# Designing a minibinder for a pyocin S6 family immunity protein

The target is a pyocin S6 family toxin immunity protein from the Pseudomonas syringae group.

Target sequence: MAERHRNTVEVIFLSISGFYSDSWDDSLQYEGDITQELEPGVLAAMGWASMQHVPPDEHILTADQVKAVMKILGDPVRNDLVYYIGASVKRIPLPS

Starting binder: QIRAWFRSPEVVKRRFFREAFSAATNLDDPEGILFVILDVVEFVNENGGDLSREEKRALVVEIIAEEAREYGVDLSEEDRASLTRFVRKQRRIV

Predicted structure:
Amino acid sequence: MAERHRNTVEVIFLSISGFYSDSWDDSLQYEGDITQELEPGVLAAMGWASMQHVPPDEHILTADQVKAVMKILGDPVRNDLVYYIGASVKRIPLPS
Amino acid sequence: QIRAWFRSPEVVKRRFFREAFSAATNLDDPEGILFVILDVVEFVNENGGDLSREEKRALVVEIIAEEAREYGVDLSEEDRASLTRFVRKQRRIV
């Protein structure tokens, strides 16, 4: 495990995702990765003091939260989706 | 079949996940758990062969649930649903 990721940086970030609410199609319909620049505003919209206070789950957004977060992201709200937000992770290769 | 896969020689590699899982929970490190989940996703993607995307996702959830049970944690239905949504975000599974 550790050796597989030797040349990477582990990055933790907020991610909002959207799925159809009432469909056989369970694929990801919307993904918005929250940049570090936008992170404080999104945390505030969710009522979270810091990234360490983000629940460890995919948290469902209320309608008002969706409006606030999507406005910060500059994306339209889709009424056919249910939105979730949570911490997400990725590994970025380091230059060698 | 997912259950046959659980009992394969590849199950030995699950002990590595178990050690990482225990370390993350003992440190009260929820970010660490996310990386364990990501590692399981990568494992299933690399070794899942003929499994469909849906079967690969289900296998990830079962591996995580089994590891949690080994440490005395039963995932609720809500926990499983949340985990499933996290796994569905991983576009690299297919």
């Amino acid at each position: 495990m550790a050796e597989r990721h030797r040349n990477t940086v582990e990055v933790i970030f907020l991610s909002i995702s959207g799925f159809y609410s009432d469909s056989w199609d369970d694929s990801l319909q919307y993904e918005g990765d929250i940049t570090q620049e936008l992170e404080p505003g999104v945390l505030a919209a969710m009522g979270w003091a810091s990234m360490q206070h983000v629940p460890p789950d995919e948290h469902i957004l209320t309608a008002d939260q969706v409006k606030a977060v999507m406005k910060i992201l500059g994306d339209p709200v889709r009424n056919d989706l249910v939105y979730y937000i949570g911490a997400s992770v990725k590994r970025i290769p380091l230059p060698s | 079949q997912i259950r046959a896969w659980f009992r394969s020689p590849e199950v030995v590699k699950r002990r590595f996940f178990r050690e990482a899982f225990s370390a993350a929970t003992n440190l009260d490190d929820p970010e660490g758990i996310l990386f364990v989940i990501l590692d399981v996703v990568e494992f299933v993607n690399e070794n899942g062969g003929d499994l469909s995307r849906e079967e690969k996702r289900a296998l990830v959830v079962e591996i995580i649930a089994e590891e949690a049970r080994e440490y005395g944690v039963d995932l609720s239905e809500e926990d499983r649903a949340s985990l499933t949504r996290f796994v569905r975000k991983q576009r690299r599974i297919v």

All structures and binding outcomes here are computed predictions, not measurements.

## The contacts of helices 3 and 4

Trial 1 is F16K/D39Y/E46Q. Binder F16 and D39 touch target M1, D39 also bonds with target H5 and R91, and E46 pairs with target R4. Do we lose predicted affinity?

Yes, it falls, and the variant cannot be placed reliably. D39Y is a plausible cause, since tyrosine cannot replace the aspartate's salt bridge.

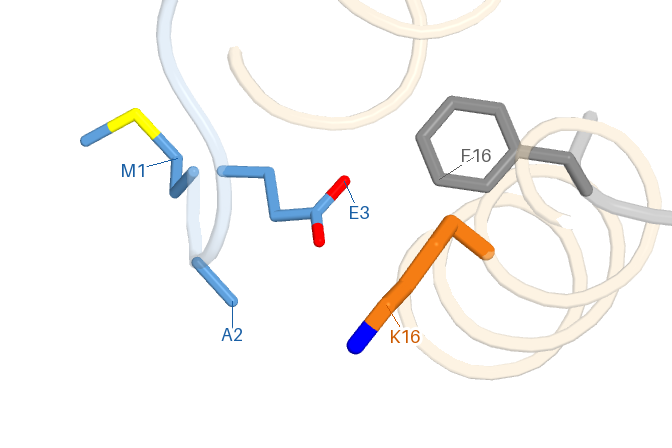
F16K near target M1, A2 and E3, with the old side chain gray, the new one orange and the target blue. Each close-up shows one of several predicted models, with close polar atoms joined by dashes; the description keeps to bonds found in a majority of the models.

Trial 2 is P30I/E31N/L38I/S82E. Binder P30 grazes target P56, E31 lies against target I12, L38 meets target V89, and S82 hydrogen-bonds to the backbone of target E58. Does this compromise predicted binding relative to the incumbent, the best design so far?

Yes, and no dependable complex emerges. Glutamate may be repelled by target D57 and E58, and isoleucine may fit the L38 site poorly.

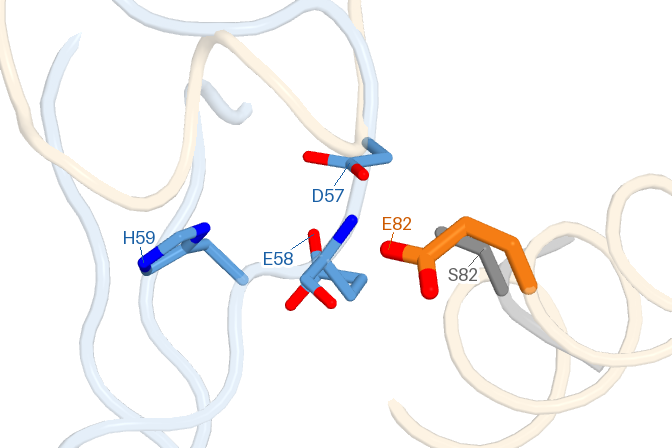
S82E, overlaid on the earlier pose, beside target D57, E58 and H59.

Trial 3 is F16R/F35H/E42D/Q90N. Binder F16 touches target M1, and F35 covers target E10, I12, V89 and R91. Binder E42 brushes target R4, H5 and R91, and Q90 brushes target S88. Is predicted binding better, worse or the same?

Worse, with an uncertain pose. The smaller, more polar histidine probably covers the target's strands less well than phenylalanine.

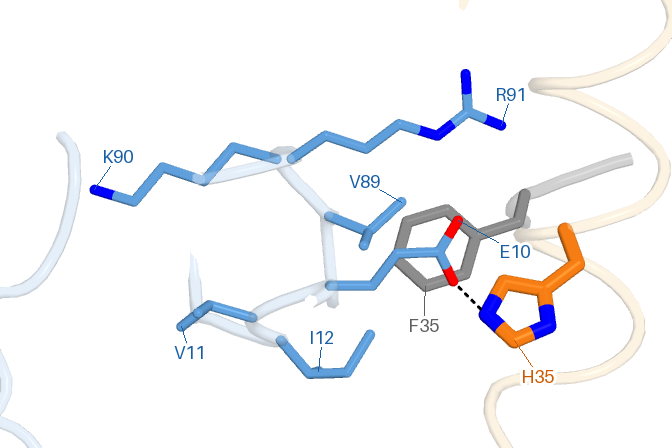
F35H among target E10, I12, V89 and R91.

Trial 4 is I2L/F16Y/E31A/R91K. Binder I2 makes no stable contact, F16 and E31 touch target M1 and I12 respectively, and binder R91 pairs with target E31. Does this help or harm predicted binding?

Neither, really. Binder Y16 leaves the target, A31 and K91 only skim it, and F35 loses target I12, while F86 gains target S88. The lost contacts seem minor or compensated.

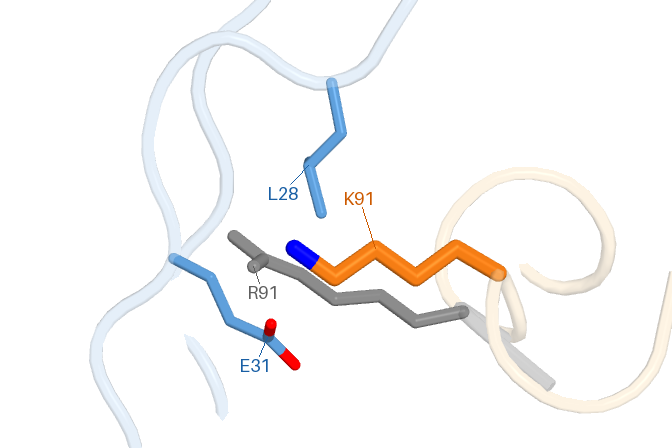
R91K near target L28 and E31.

Trial 5 is F16E/P30F/E31V, replacing the binder residues beside target M1, P56 and I12, respectively. Does the variant retain less predicted affinity?

No, it holds more and becomes the incumbent. Binder F30 rests on target P56, V31 keeps target I12, and L27 gains target M51, although E16 is disengaged and F35 loses I12. Nonpolar side chains plausibly suit this nonpolar patch, but no substitution can be credited alone.

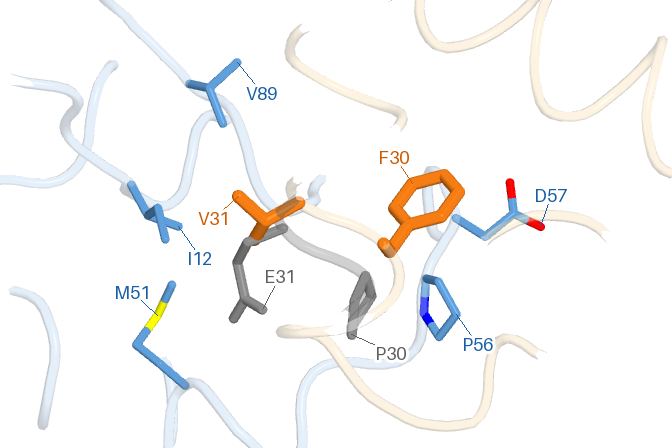
P30F/E31V with target I12, M51, P56, D57 and V89.

## The rim of the interface

Trial 6 is L27Y/E46K/R57H/R88S. Binder L27 touches target M51 and Q52, E46 pairs with target R4, R57 bonds with target D26, and R88 lies on target F19. Do we lose predicted affinity?

No, it is roughly kept, and the incumbent stays. Binder Y27 adds target I12 and S88 retains target F19, but H57 lets go and K46 faces a like charge in target R4. Both broken salt bridges may be dispensable, or the new packing may offset them.

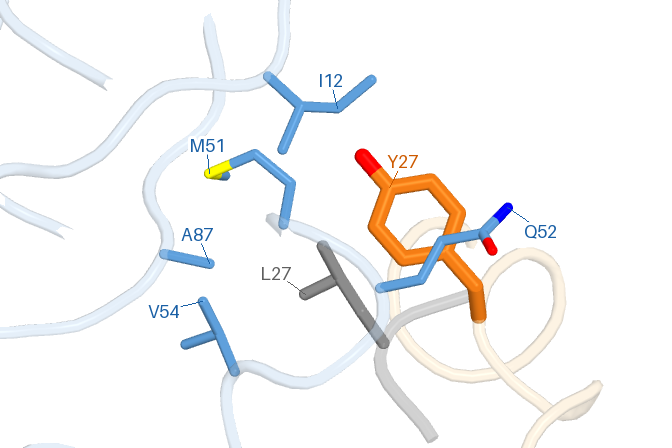
L27Y among target I12, M51 and Q52.

Trial 7 is P9Y/E10F/E46G/R53Y. Binder P9 has no lasting contact, E10 grazes target A2, E46 pairs with target R4, and R53 skims target D25, D26 and S27. Does this compromise predicted binding?

No, it about matches the incumbent, which remains. Binder Y53 settles against target S27 and Y9 brushes target M1, while F10 and G46 hold nothing. The salt bridge to R4 again looks expendable, perhaps because water competes for it.

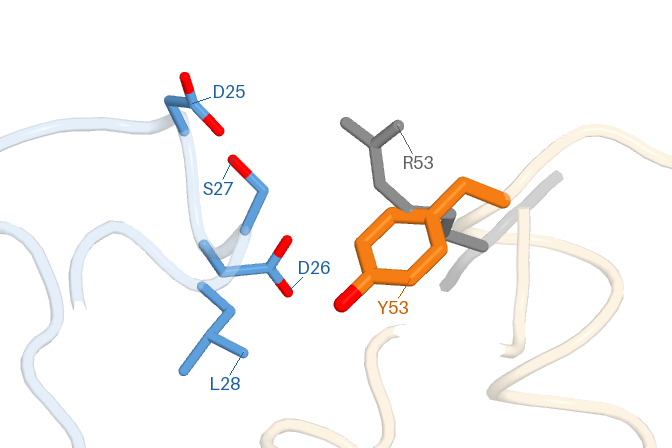
R53Y beside target D25, D26, S27 and L28.

Trial 8 is P9E/L27Y/F35R/E54F. Binder P9 is away from the target, L27 touches target M51 and Q52, F35 covers target E10, V89 and R91, and E54 grazes target D26. Is predicted binding better, worse or the same?

Worse, with no trustworthy placement. L27Y was tolerated in trial 6, so suspicion falls on F35R, which puts a positive charge by target V89 and R91.

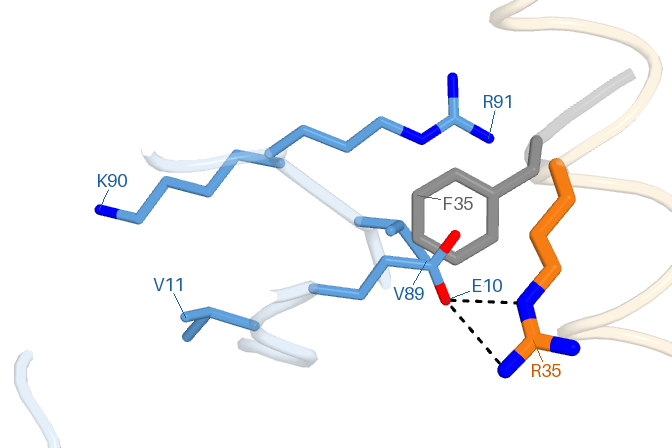
F35R near target E10, V89 and R91.

Trial 9 is K13L/E54K/E78Q/R88K. Binder K13 makes no stable contact, E54 grazes target D26, E78 sits near the like-charged target D57, and R88 lies on target F19. Does this help or harm predicted binding?

It helps greatly, giving a new incumbent. Binder K88 keeps F19 and adds a salt bridge and backbone hydrogen bond to target D26, whose salt bridge with binder R57 disappears. Binder R85 gains target F19 and a hydrogen bond to target Y84. Removing two acids from beside an acidic surface probably contributes too, though the effects cannot be separated.

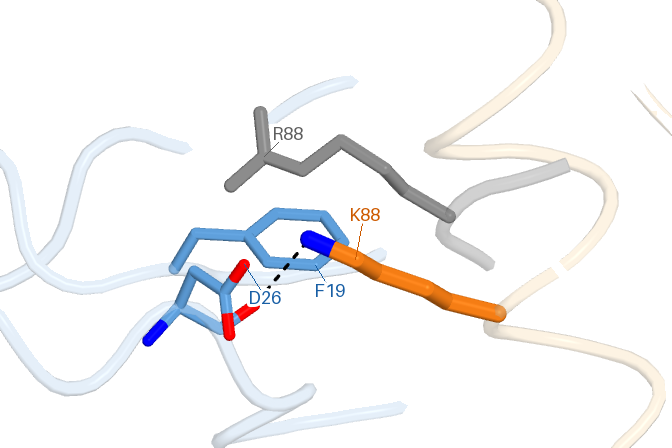
R88K with target F19 and D26.

## Helix 6 and the target's strands

Trial 10 is L34N/D39R/E46K/K89R. Binder L34 touches target A87 and V89, D39 bonds with target H5 and R91, and E46 pairs with target R4. Binder K89 contacts target S15 and S17 and pairs with target E58. Does the variant retain less predicted affinity?

Yes, far less, and its pose is unresolved. D39R likely turns attraction to target R91 into repulsion, while L34N makes a nonpolar contact polar.

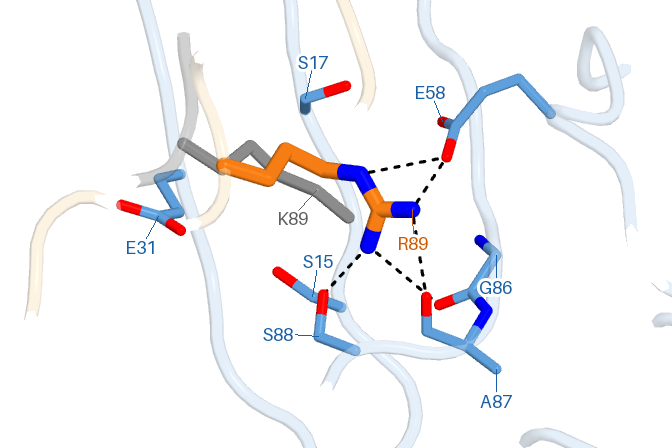
K89R near target S15, S17, E31 and E58.

Trial 11 is S22D/D79T/K89R. Of the old binder residues, only K89 holds the target, at S15, S17 and E58. Do we lose predicted affinity?

Yes, it falls. Binder R89 hydrogen-bonds to both serines and keeps the salt bridge, while D22 and T79 stay clear of the target. These contacts do not explain the loss.

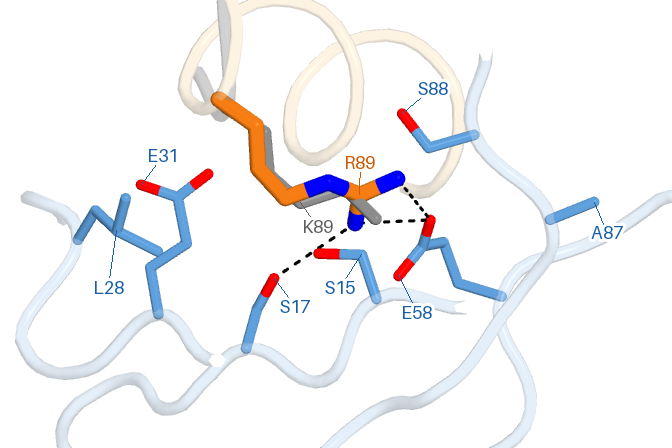
K89R among target S15, S17 and E58.

Trial 12 is R14E/L27F/R85Q/K89A. Binder R14 has no lasting contact, L27 touches target M51 and Q52, R85 meets target F19 and Y84, and K89 reaches target S15, S17 and E58. Does this compromise predicted binding?

Yes, severely. Binder F27 disengages, Q85 touches target E58 and Y84 without hydrogen bonding, and A89 makes only glancing contacts. Binder K88 also loses its bonds to target D26. Stripping positive charge from helix 6 probably suits this acidic face badly.

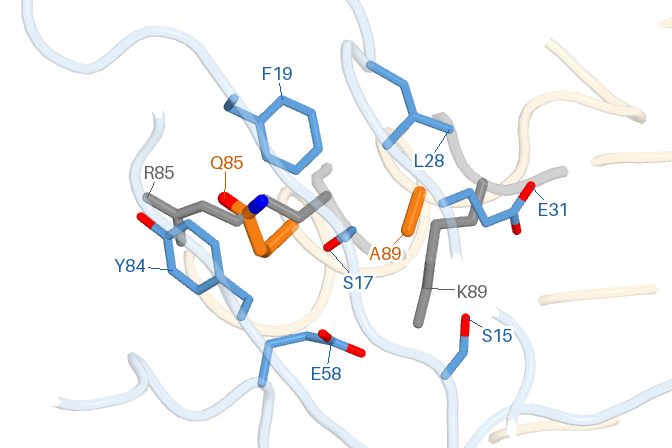
K89A/R85Q with target S15, S17, F19, E58 and Y84.

Trial 13 is T25K/F35L/K89R/R91K. Binder T25 is off the interface, F35 covers target E10, V89 and R91, K89 holds target S15, S17 and E58, and binder R91 pairs with target E31. Is predicted binding better, worse or the same?

Far worse. Binder R89 and K91 keep their salt bridges, and binder E42 gains one with target R91, but L35 no longer reaches that arginine. Losing the aromatic ring is a plausible cause, though the contacts change little for so large a drop.

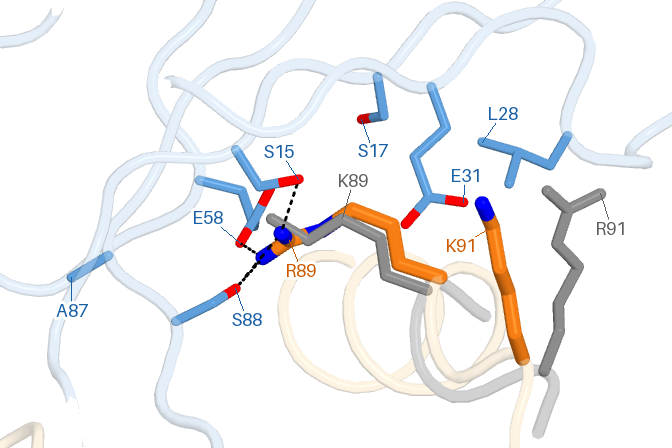
K89R/R91K near target S15, S17, E31, E58 and S88.

Trial 14 is N45Q/D74E/D79T/K89R. Binder N45, D74 and D79 make no stable contacts, while K89 holds target S15, S17 and E58. Does this help or harm predicted binding?

It helps, and this variant takes over as incumbent. Binder T79 hydrogen-bonds to target D57. Binder R89 shifts onto target L28 and E31, hydrogen-bonds to target S88 and shares target E58 with binder R85, while F86 gains target V89. Trial 11 also contained D79T/K89R, so their value apparently depends on the accompanying substitutions, for reasons the contacts leave unclear.

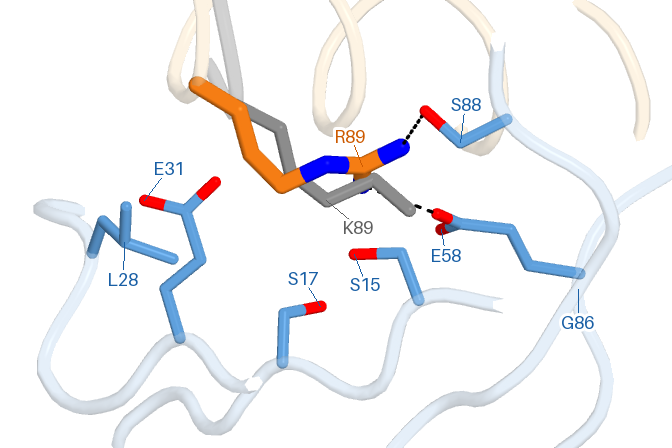
K89R among target L28, E31, E58 and S88.

Trial 15 is L27F/F30H/Q78D/R89S. Binder L27 touches target Q52, F30 covers target P56 and D57, Q78 meets D57, and R89 engages target L28, E31, E58 and S88. Does the variant retain less predicted affinity?

Yes, it retains less. Binder F27 adds target I12 and M51, and H30 hydrogen-bonds to the P56 backbone, but D78 disengages and S89 loses the salt bridge. The shift toward negative charge probably outweighs the gains.

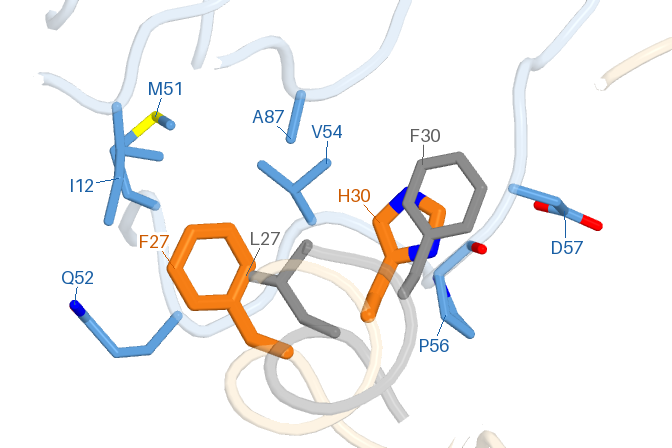
L27F/F30H with target I12, M51, Q52, P56 and D57.

## Helix 4 and the flanking contacts

Trial 16 is E10Y/R14F/F35E/R91H. Binder E10 has no lasting contact, R14 sits near the like-charged target R91, F35 covers target E10, I12, V89 and R91, and binder R91 pairs with target E31. Do we lose predicted affinity?

Yes, it falls steeply, leaving no reliable pose. Glutamate at 35 would bring charge onto nonpolar side chains beside target E10. Every variant lacking F35 fares worse, suggesting that the ring matters.

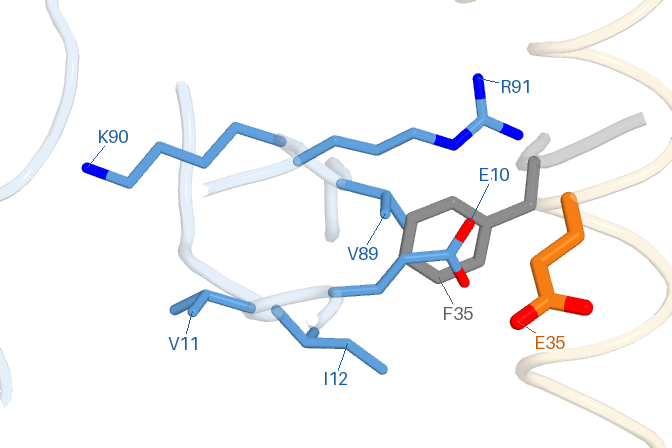
F35E among target E10, I12, V89 and R91.

Trial 17 is N26Y/L38F/K88R/R89N. Binder N26 grazes target P56, L38 lies along target V89, K90 and R91, K88 holds target F19 and D26, and R89 engages target L28, E31, E58 and S88. Does this compromise predicted binding?

Yes, badly, and the placement is uncertain. Phenylalanine may crowd the strand, asparagine cannot form a salt bridge with E58, and K88R undoes part of trial 9.

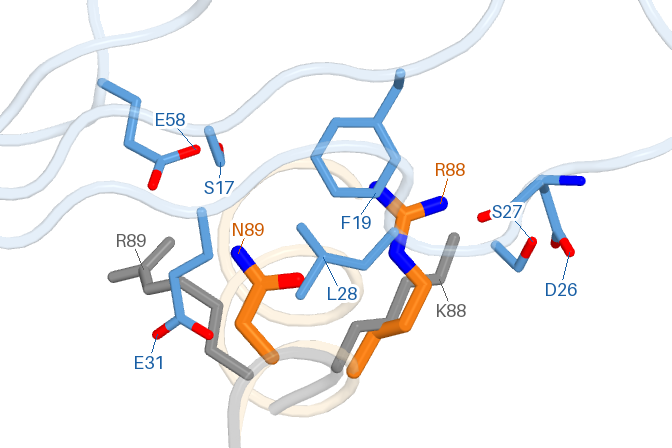
R89N/K88R, overlaid on the earlier pose, near target F19, D26, E31 and E58.

Trial 18 is R14V/L27M/L38Y. Binder R14 is near target R91, L27 touches target Q52, and L38 lies along target V89, K90 and R91. Is predicted binding better, worse or the same?

Far worse, without a dependable complex. Variants with isoleucine, phenylalanine or tyrosine at 38 all lose their pose, suggesting a need for leucine's shape, although none isolates that position.

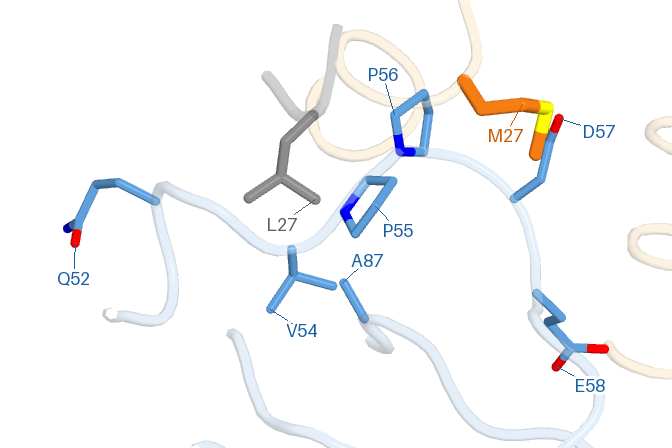
L27M, overlaid on the earlier pose, near target Q52, V54 and P56.

Trial 19 is R14Q/F30N/R85V. Binder R14 is near target R91, F30 covers target P56 and D57, and R85 touches target F19 and Y84 and pairs with target E58. Does this help or harm predicted binding?

It harms it greatly, and the pose shifts. Binder Q14 makes no stable contact, N30 keeps only P56, and V85 loses F19 and the salt bridge. Binder L38 also leaves target V89, and D39 loses its bonds to target H5 and R91. Shrinking two contact residues may unseat the rest of the interface.

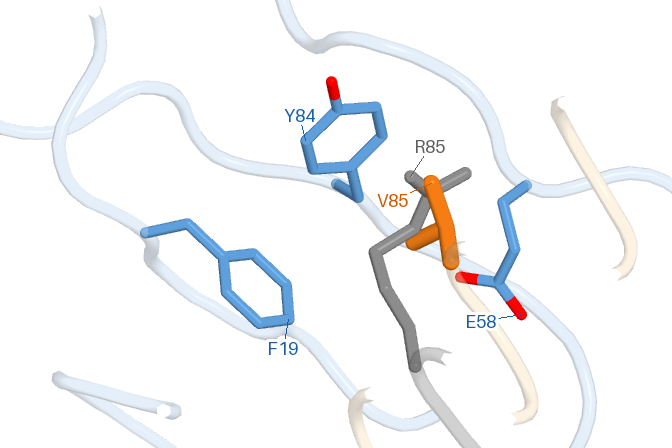
R85V with target F19, E58 and Y84.

## What the target wants from a binder

The best design comes from trial 14 and carries the substitutions of trials 5, 9 and 14. It is predicted to bind far better than the start, with a confidently modelled interface.

Final binder: QIRAWFRSPEVVLRREFREAFSAATNLDDFVGILFVILDVVEFVQENGGDLSRKEKRALVVEIIAEEAREYGVELSEQTRASLTRFVKRQRRIV

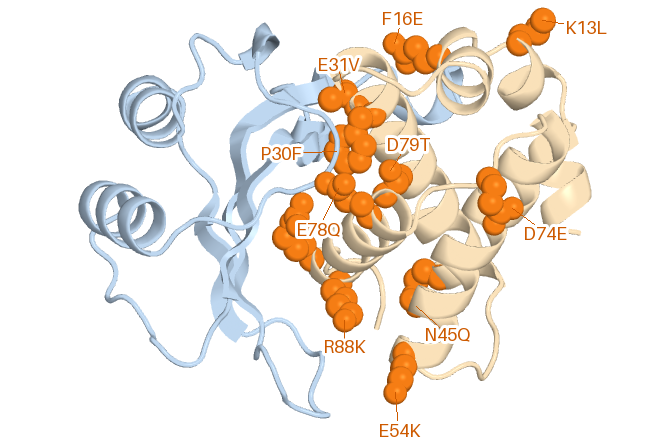
The final complex, with the target pale blue, the binder pale orange and side chains that differ from the start as orange spheres.

Since substitutions always came in groups, preferences at single positions are inferences. On binder helix 4, the predictions favor a nonpolar face: F30 on target P56, V31 on target I12, and L34, F35 and L38 around target V89. Beside these, they favor the acid D39 facing target H5 and R91.

On helix 6, they favor long, positive side chains: K88 for target D26, R85 for target E58, and arginine or lysine at 89, depending on context. Neutral polar residues at 78, 79 and 82 suit target D57 and E58. Binder positions 16 and 46 appear permissive.

The predictions argue against replacing binder F35 or L38, removing the acid at 39, shortening the basic residues at 85 and 89, or placing acids opposite target D57 and E58.